Client: A tryptophan sits on the last strand of my target, a lysidine-tRNA(Ile) synthetase C-terminal domain-containing protein from Oscillospiraceae. How does my 92-residue minibinder meet it?

Target: MNLDGETAPEGTPWRCRCQTTTCPAEGEPGVLYLSREAVEGELMLRPRQTGDEIALPRRGGTKTVKKLFIDEKVPRRDRERVPVLADGAGVLAVAGFGADQSRLAQPGQPAYALIFWKKE

Starting binder: SRRGYAVELYRANRTAWLVQVRKRGGDELPRRALGIAEAVMREVVAANRPGEPVPKAMLILERDSSGDWVLTVYLFFADREQARRVARALQQ

In silico complex, binder last:
């Protein structure tokens, strides 16, 4: 994926923008700030894979991305089209749902600003 | 739009809406970028109802695959109707 650019995952209605930055004191709705120091290897934007897990903030711990889609009633036809951001250590974010709590930047830390949006 | 903006409204997540304002230009665009962003923000303020927040803009200036300059202004809103109104105003 482009670390300072837009990525259009093929065959999906989703788009993603990643921008190298410093995590601000106050964020914006819809912008995820990921710790660059927490990234392990290369960032990839891909469909979910068996065993993918995420611990969203304020969600009571780790769940599989499959369970997340079931719990959030994502239509079965759409599940393979939702982008998952991953690295060598696992999942960092799921489009439309947010980032893993362990991957979030703190104010002042080196960050990737990550934005997902869905074409209509 | 009258100012050459391409304006699009998207859903970013469950609670956020994105208005993208794009302007393409030649080699003069980097020099004009801040002025264009300021003009966009004046339109946002003019379109706001009393008490509506002014979003923080994210500004990206980059070359596209054709070598043209493109300025993108990302505006995030928690309220769909504010976002729609702002998008319409920028479309003119």
């Amino acid at each position: 994926m482009n670390l300072d650019g837009e990525t259009a995952p093929e065959g999906t209605p989703w788009r993603c923008r990643c921008q190298t930055t410093t995590c601000p004191a106050e964020g914006e709705p819809g912008v995820l700030y990921l710790s660059r120091e927490a990234v392990e290897g290369e960032l990839m934007l891909r469909p979910r894979q068996t065993g993918d897990e995420i611990a969203l903030p304020r969600r009571g711990g780790t769940k599989t991305v499959k369970k997340l889609f079931i719990d959030e009633k994502v239509p079965r036809r759409d599940r393979e089209r939702v982008p998952v951001l991953a690295d060598g250590a696992g999942v960092l974010a799921v489009a439309g749902f947010g980032a893993d709590q362990s991957r979030l930047a703190q104010p002042g830390q080196p960050a990737y600003a990550l934005i997902f949006w869905k074409k209509e | 739009s009258r100012r050459g903006y391409a304006v699009e409204l998207y859903r970013a997540n469950r609670t956020a809406w994105l208005v993208q304002v794009r302007k393409r230009g030649g080699d003069e665009l980097p020099r004009r970028a801040l002025g264009i962003a300021e003009a966009v923000m004046r339109e946002v303020v003019a379109a706001n109802r009393p008490g509506e927040p002014v979003p923080k803009a994210m500004l990206i200036l980059e070359r596209d695959s054709s070598g043209d300059w493109v300025l993108t202004v990302y505006l995030f809103f928690a309220d769909r109707e504010q976002a729609r109104r702002v998008a319409r105003a920028l479309q003119q």

Consultant: That residue, Trp117, touches binder Tyr10, Leu18, Gln20 and Tyr74, while binder Arg11 pairs backbones with target Lys118. All structures and binding effects here are computed, and none has been tested experimentally. Each trial alters the incumbent, the best binder so far, and only improvements carry forward.

Client: Would glycine 35 to alanine disrupt binding?

Consultant: No, predicted binding looks undisturbed. Neither residue makes lasting contact with the target from this spot in the binder's first helix.

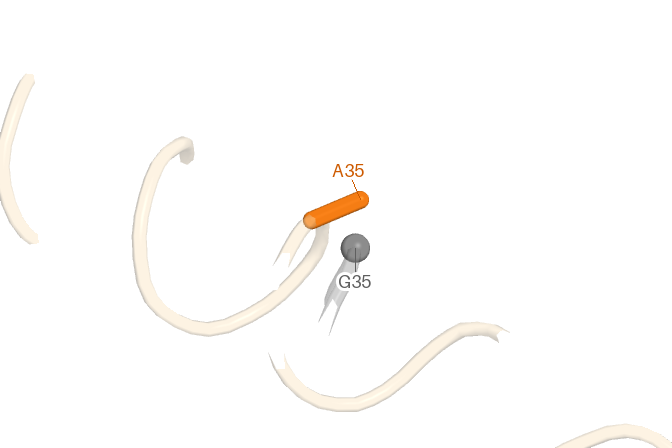
Glycine 35 to alanine, old in gray and new in orange, with no target residue near enough to appear in blue. Here and below, any dashes link polar atoms that lie close in one sampled model; only those that persist from model to model count as bonds in the text.

Client: Does phenylalanine 76 to tyrosine raise, lower or preserve binding?

Consultant: It lowers predicted binding sharply. On the binder's fourth strand, phenylalanine nestles against target Glu28, Pro29, Gly30, Val31 and Ile115. The variant has no reliable placement, perhaps because this niche cannot accommodate a hydroxyl.

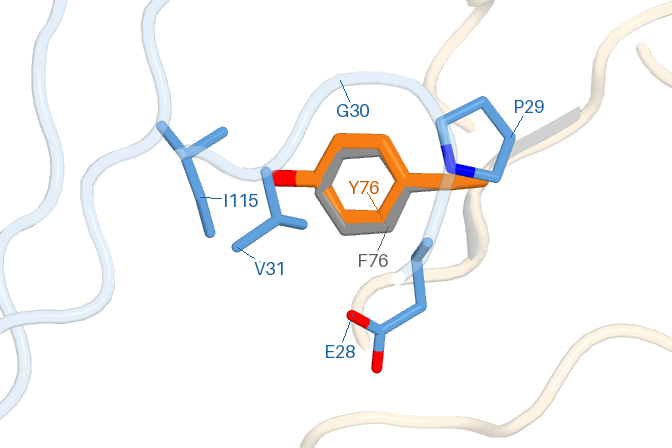
Phenylalanine 76 to tyrosine, overlaid on the earlier pose beside target Glu28 through Val31 and Ile115.

Client: Is alanine 12 to methionine, with threonine 72 to lysine, likely to make the binder stickier?

Consultant: No, it is predicted to be far less sticky. Methionine presses on target Gly30, Ile115 and Trp117, where alanine only grazed the surface. Lysine, unlike threonine, reaches target Glu6 but also approaches the like-charged Arg17. The binder shifts and its Arg22 loses a salt bridge to Glu6. Either replacement could be responsible.

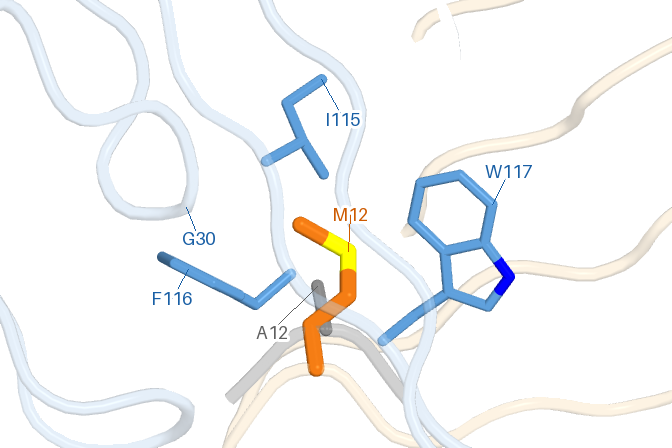
Alanine 12 to methionine, with target Gly30, Ile115, Phe116 and Trp117.

Client: Would leucine 9 to phenylalanine disrupt binding?

Consultant: No, modelled binding is about the same. Neither side chain steadily engages the target from this first-strand position.

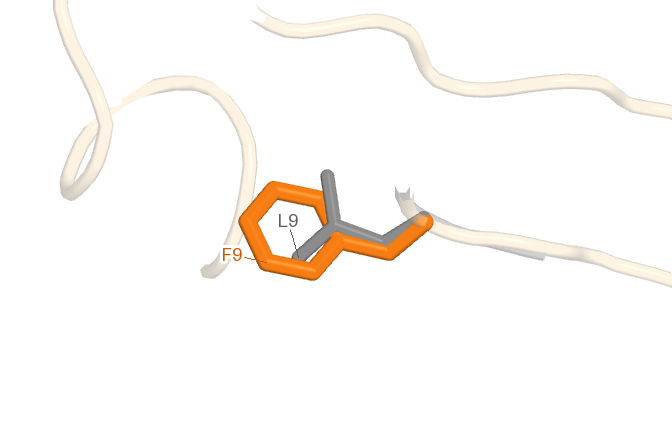
Leucine 9 to phenylalanine, with no target residue nearby.

Client: Tell me whether arginine 14 to tryptophan raises, lowers or preserves binding.

Consultant: It lowers predicted binding. This loop arginine lies near the like-charged target Arg59, whereas tryptophan rests against target Trp14, Gly96 and Phe97. That looks favorable, so the contacts leave the loss unexplained.

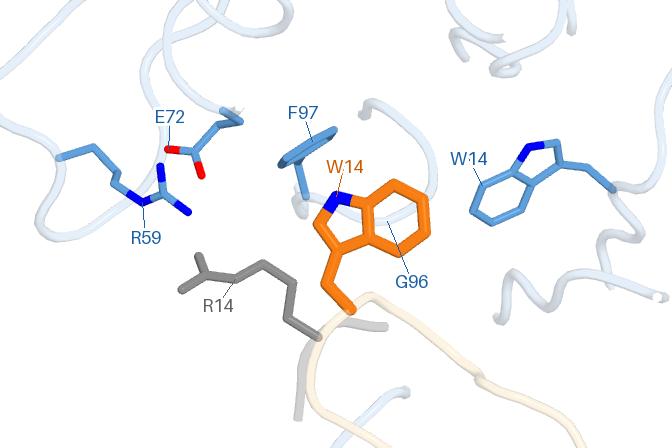
Arginine 14 to tryptophan, with target Trp14, Arg59, Glu72, Gly96 and Phe97.

Client: Should glutamate 62 to glutamine, with tyrosine 74 to lysine, make it stickier?

Consultant: No, expect it to be much less sticky. Binder Glu62 forms a salt bridge with target Arg17, while Tyr74 hydrogen-bonds to target Glu6 and lies against Arg17, Ile115 and Trp117. Removing charge and ring together leaves no dependable docking.

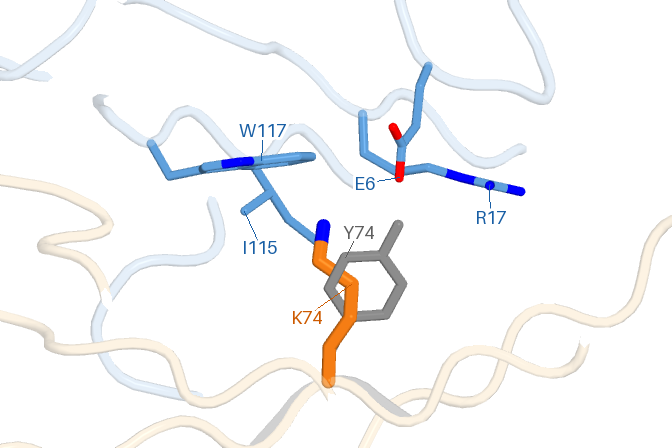
Tyrosine 74 to lysine, overlaid on the earlier pose beside target Glu6, Arg17, Ile115 and Trp117.

Client: Would tyrosine 10 to aspartate, with tyrosine 74 to tryptophan, disrupt binding?

Consultant: Yes, severely in the prediction, which yields no convincing complex. Both tyrosines touch target Trp117. Aspartate offers little packing surface and the bulkier tryptophan lacks the hydroxyl, so either may be at fault.

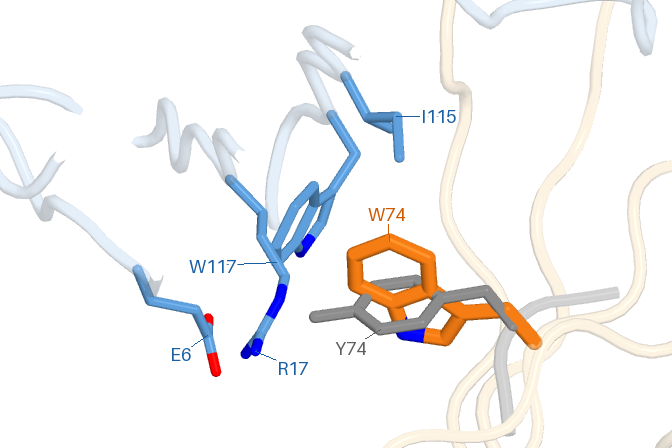
Tyrosine 74 to tryptophan, with target Glu6, Arg17, Ile115 and Trp117.

Client: Does asparagine 13 to glutamate, with lysine 56 to arginine, raise, lower or preserve binding?

Consultant: It preserves predicted binding. Binder position 13 trades target Gly96 for Gly30. Arginine keeps lysine's contact with target Glu28 and adds a salt bridge and hydrogen bond to Glu26. Competition from water may limit their value.

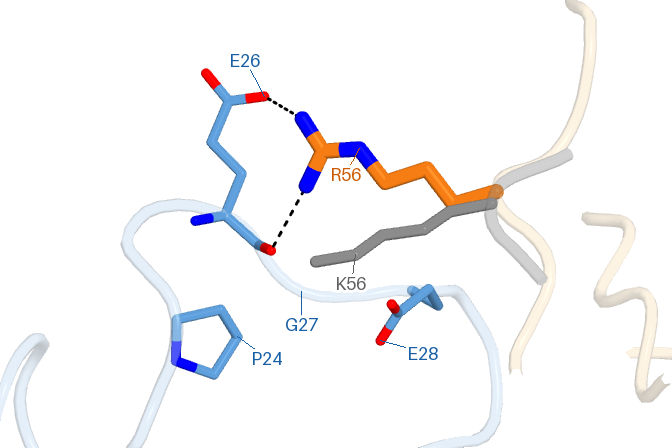
Lysine 56 to arginine, with target Pro24, Glu26, Gly27 and Glu28.

Client: Is leucine 18 to phenylalanine, with phenylalanine 76 to leucine, likely to make it stickier?

Consultant: No, it is computed to be far less sticky, with no trustworthy pose. Binder Leu18 meets target Trp117, and Phe76 meets the loop around target Pro29. Both replacements remain hydrophobic, suggesting that shape matters too.

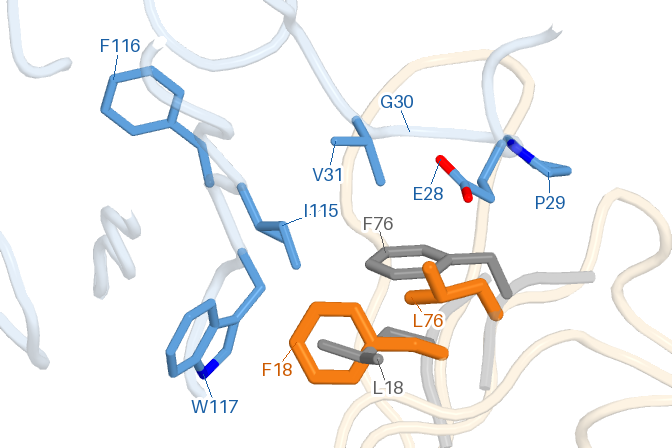
Leucine 18 to phenylalanine and phenylalanine 76 to leucine, with target Glu28 through Val31 and Ile115 through Trp117.

Client: Would arginine 14 to proline disrupt binding?

Consultant: Yes, predicted binding weakens. Proline removes the charge near target Arg59 but only brushes Gly96. Since tryptophan also loses ground, arginine may supply something these contacts miss.

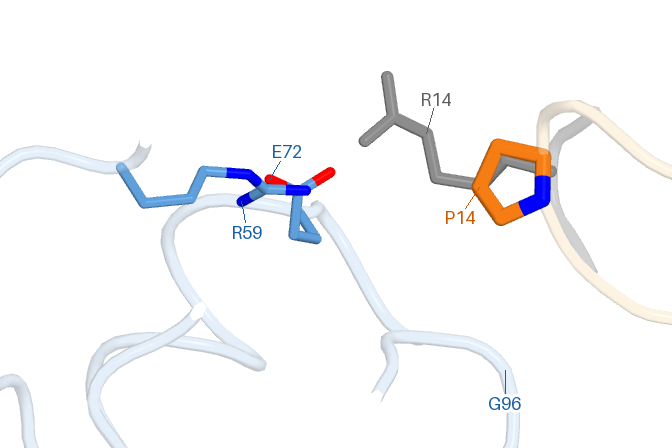
Arginine 14 to proline, with target Arg59, Glu72 and Gly96.

Client: Does valine 45 to leucine raise, lower or preserve binding?

Consultant: It raises predicted binding, making this the incumbent. Neither first-helix residue holds on to the target, so the effect is presumably indirect. Binder Lys56 gains a hydrogen bond to target Glu26's backbone and binder Ala78 meets Pro29, while binder Tyr74 and Phe76 release Ile115 and Gly30, respectively.

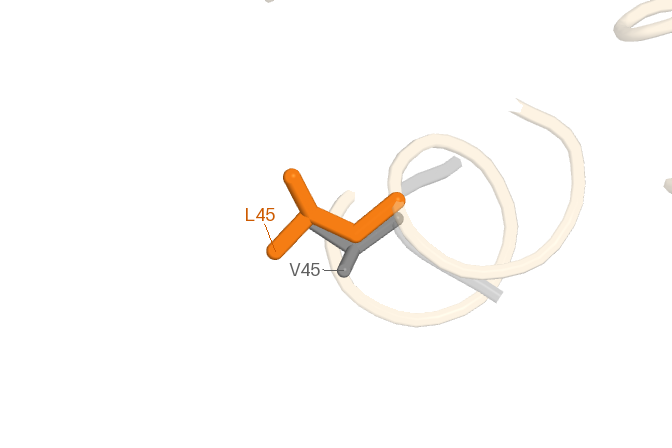
Valine 45 to leucine, with no target residue nearby.

Client: Should arginine 22 to lysine, with phenylalanine 76 to isoleucine, make it stickier?

Consultant: No, the prediction is much less sticky. Lysine keeps the salt bridge to target Glu6, but isoleucine gives up target Glu28 and Val31 while gaining Gly30. The missing ring is a suspect, though this trial cannot isolate it.

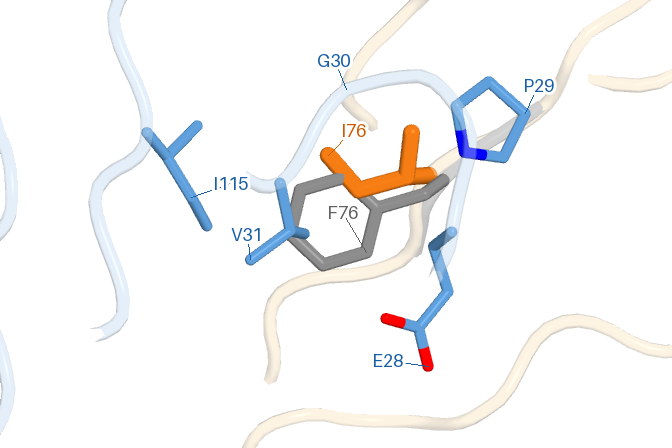
Phenylalanine 76 to isoleucine, with target Glu28 through Val31 and Ile115.

Client: Would phenylalanine 76 to leucine, with alanine 78 to tryptophan, disrupt binding?

Consultant: No, modelled binding looks undisturbed, and the incumbent stays. Leucine keeps target Pro29 and Val31 but loses Glu28 and Ile115. Tryptophan touches Pro29 as alanine does, and its larger surface might compensate.

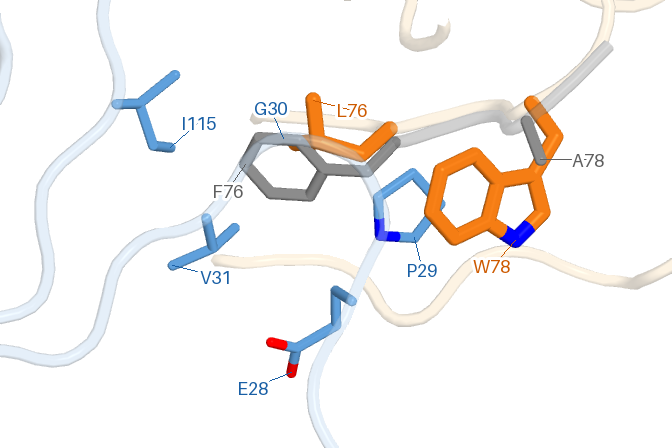
Phenylalanine 76 to leucine and alanine 78 to tryptophan, with target Glu28 through Val31 and Ile115.

Client: Does arginine 14 to leucine, with lysine 56 to glutamine, raise, lower or preserve binding?

Consultant: It lowers predicted binding greatly, leaving the placement uncertain. In this incumbent, Arg14 touches target Phe97 and forms a salt bridge and hydrogen bond with Glu72, while binder Lys56 engages target Glu26 and Glu28. Losing positive charges beside those acids is a plausible cause.

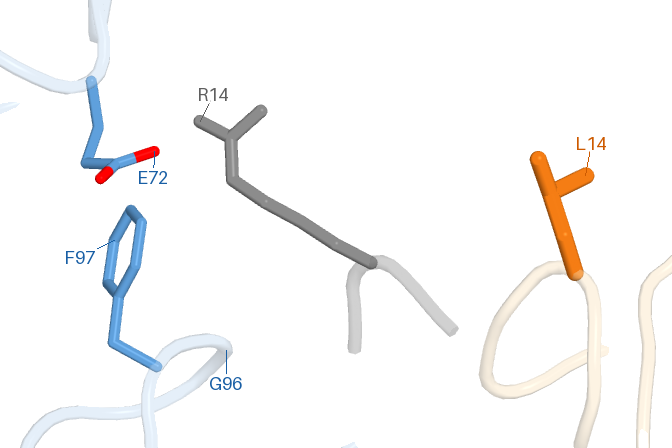
Arginine 14 to leucine, overlaid on the earlier pose beside target Glu72, Gly96 and Phe97.

Client: Is alanine 6 to arginine, with valine 54 to isoleucine, likely to make it stickier?

Consultant: Yes, it is predicted to be stickier, and both join the incumbent. Neither position has a persistent target contact before or after, so the contacts offer no explanation.

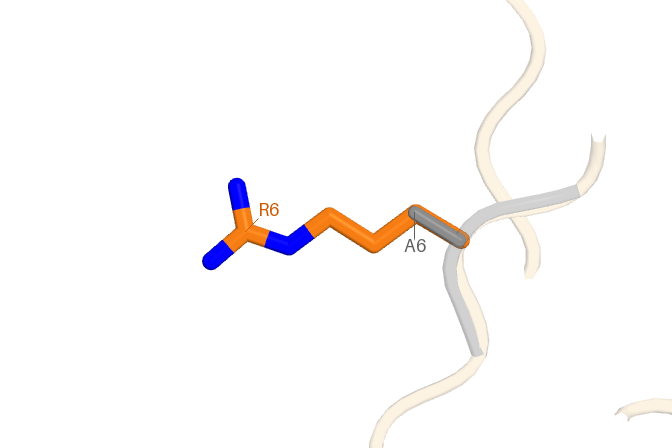
Alanine 6 to arginine, with no target residue nearby.

Client: Would lysine 56 to arginine, with tyrosine 74 to phenylalanine, disrupt binding?

Consultant: Yes, computed binding falls steeply. Arginine retains target Glu26 and Glu28 but loses the incumbent's hydrogen bond to Gly27's backbone. Phenylalanine still packs but cannot hydrogen-bond to target Glu6. Arginine's tolerance in an earlier pairing points toward the missing hydroxyl, without proving it.

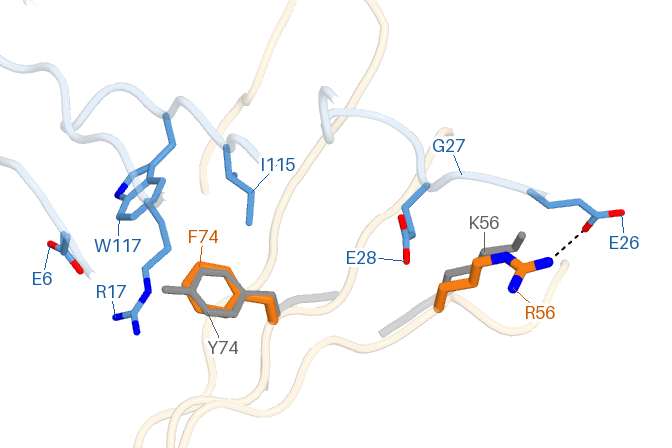
Lysine 56 to arginine and tyrosine 74 to phenylalanine, with target Glu6, Arg17, Glu26 through Glu28 and Trp117.

Client: Does phenylalanine 76 to isoleucine alone raise, lower or preserve binding?

Consultant: It lowers predicted binding sharply. Isoleucine keeps target Val31 and Ile115 and adds Pro29 and Gly30, but loses Glu28. A side chain branching so near the backbone probably fits this loop worse than a flat ring.

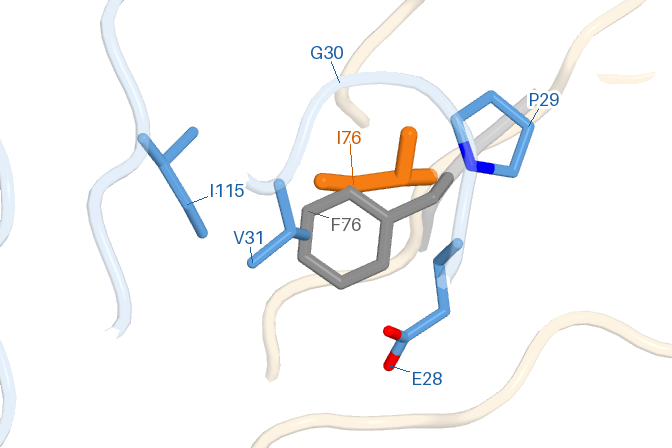
Phenylalanine 76 to isoleucine, with target Glu28 through Val31 and Ile115.

Client: Should alanine 12 to methionine, with valine 73 to isoleucine, make it stickier?

Consultant: Yes, it is expected to be stickier, and both carry forward. Methionine settles against target Gly30, which alanine only skims, while binder position 73 makes no lasting contact. Binder Arg11 and Arg80 reach target Glu120, and Tyr74 hydrogen-bonds to target Arg17, though binder Gln20 leaves Trp117. This suggests the earlier methionine trial suffered from its accompanying lysine, although the backgrounds differ.

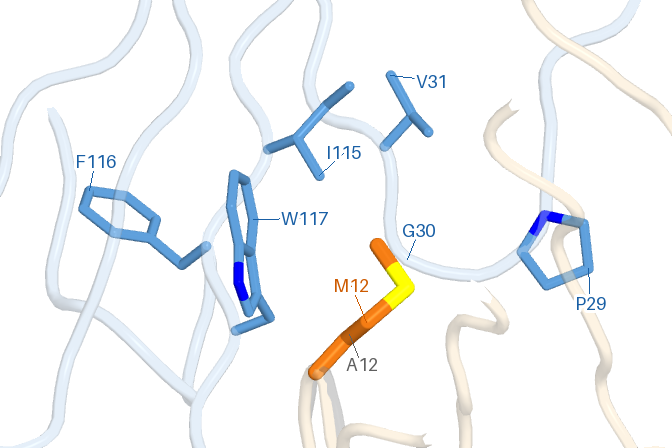
Alanine 12 to methionine, with target Pro29 through Val31 and Ile115 through Trp117.

Client: Which design is best overall?

Consultant: This incumbent: SRRGYRVELYRMNRTAWLVQVRKRGGDELPRRALGIAEAVMREVLAANRPGEPIPKAMLILERDSSGDWVLTIYLFFADREQARRVARALQQ

It combines alanine 6 to arginine, alanine 12 to methionine, valine 45 to leucine, valine 54 to isoleucine and valine 73 to isoleucine. Its predicted binding is far better than the starting binder's, with a confidently modelled interface.

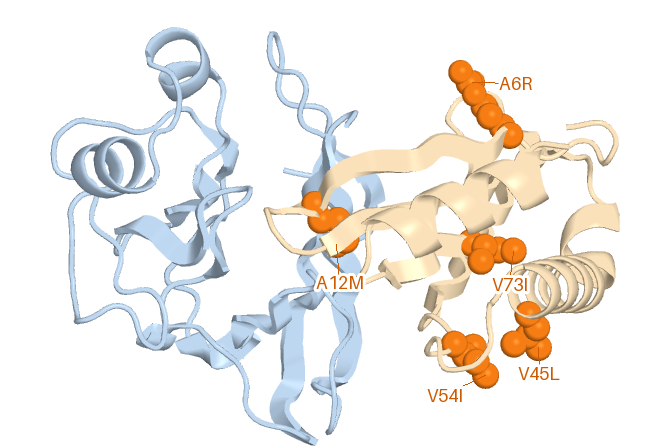
The final complex, with the target pale blue, the binder pale orange and replaced side chains as orange spheres.

Client: What does this target want from a binder?

Consultant: The predictions favor hydrophobic cover over target Trp117 and Ile115, supplied by binder Tyr10, Leu18, Met58, Tyr74 and Phe76, beside binder Arg11's backbone pairing. Position 74 appears to want a ring with a hydroxyl for target Glu6 and Arg17. Position 76 suits phenylalanine, though leucine is tolerated alongside tryptophan at 78.

Around that center, they favor complementary charges: binder Arg14 by target Glu72, Arg22 by Glu6, Glu62 by Arg17, and lysine or arginine at 56 by the acidic loop. They argue against tyrosine or isoleucine at 76, tryptophan or proline at 14, and possibly lysine at 72. The predicted gains all leave the central side chains intact and include slightly larger hydrophobic residues outside the interface.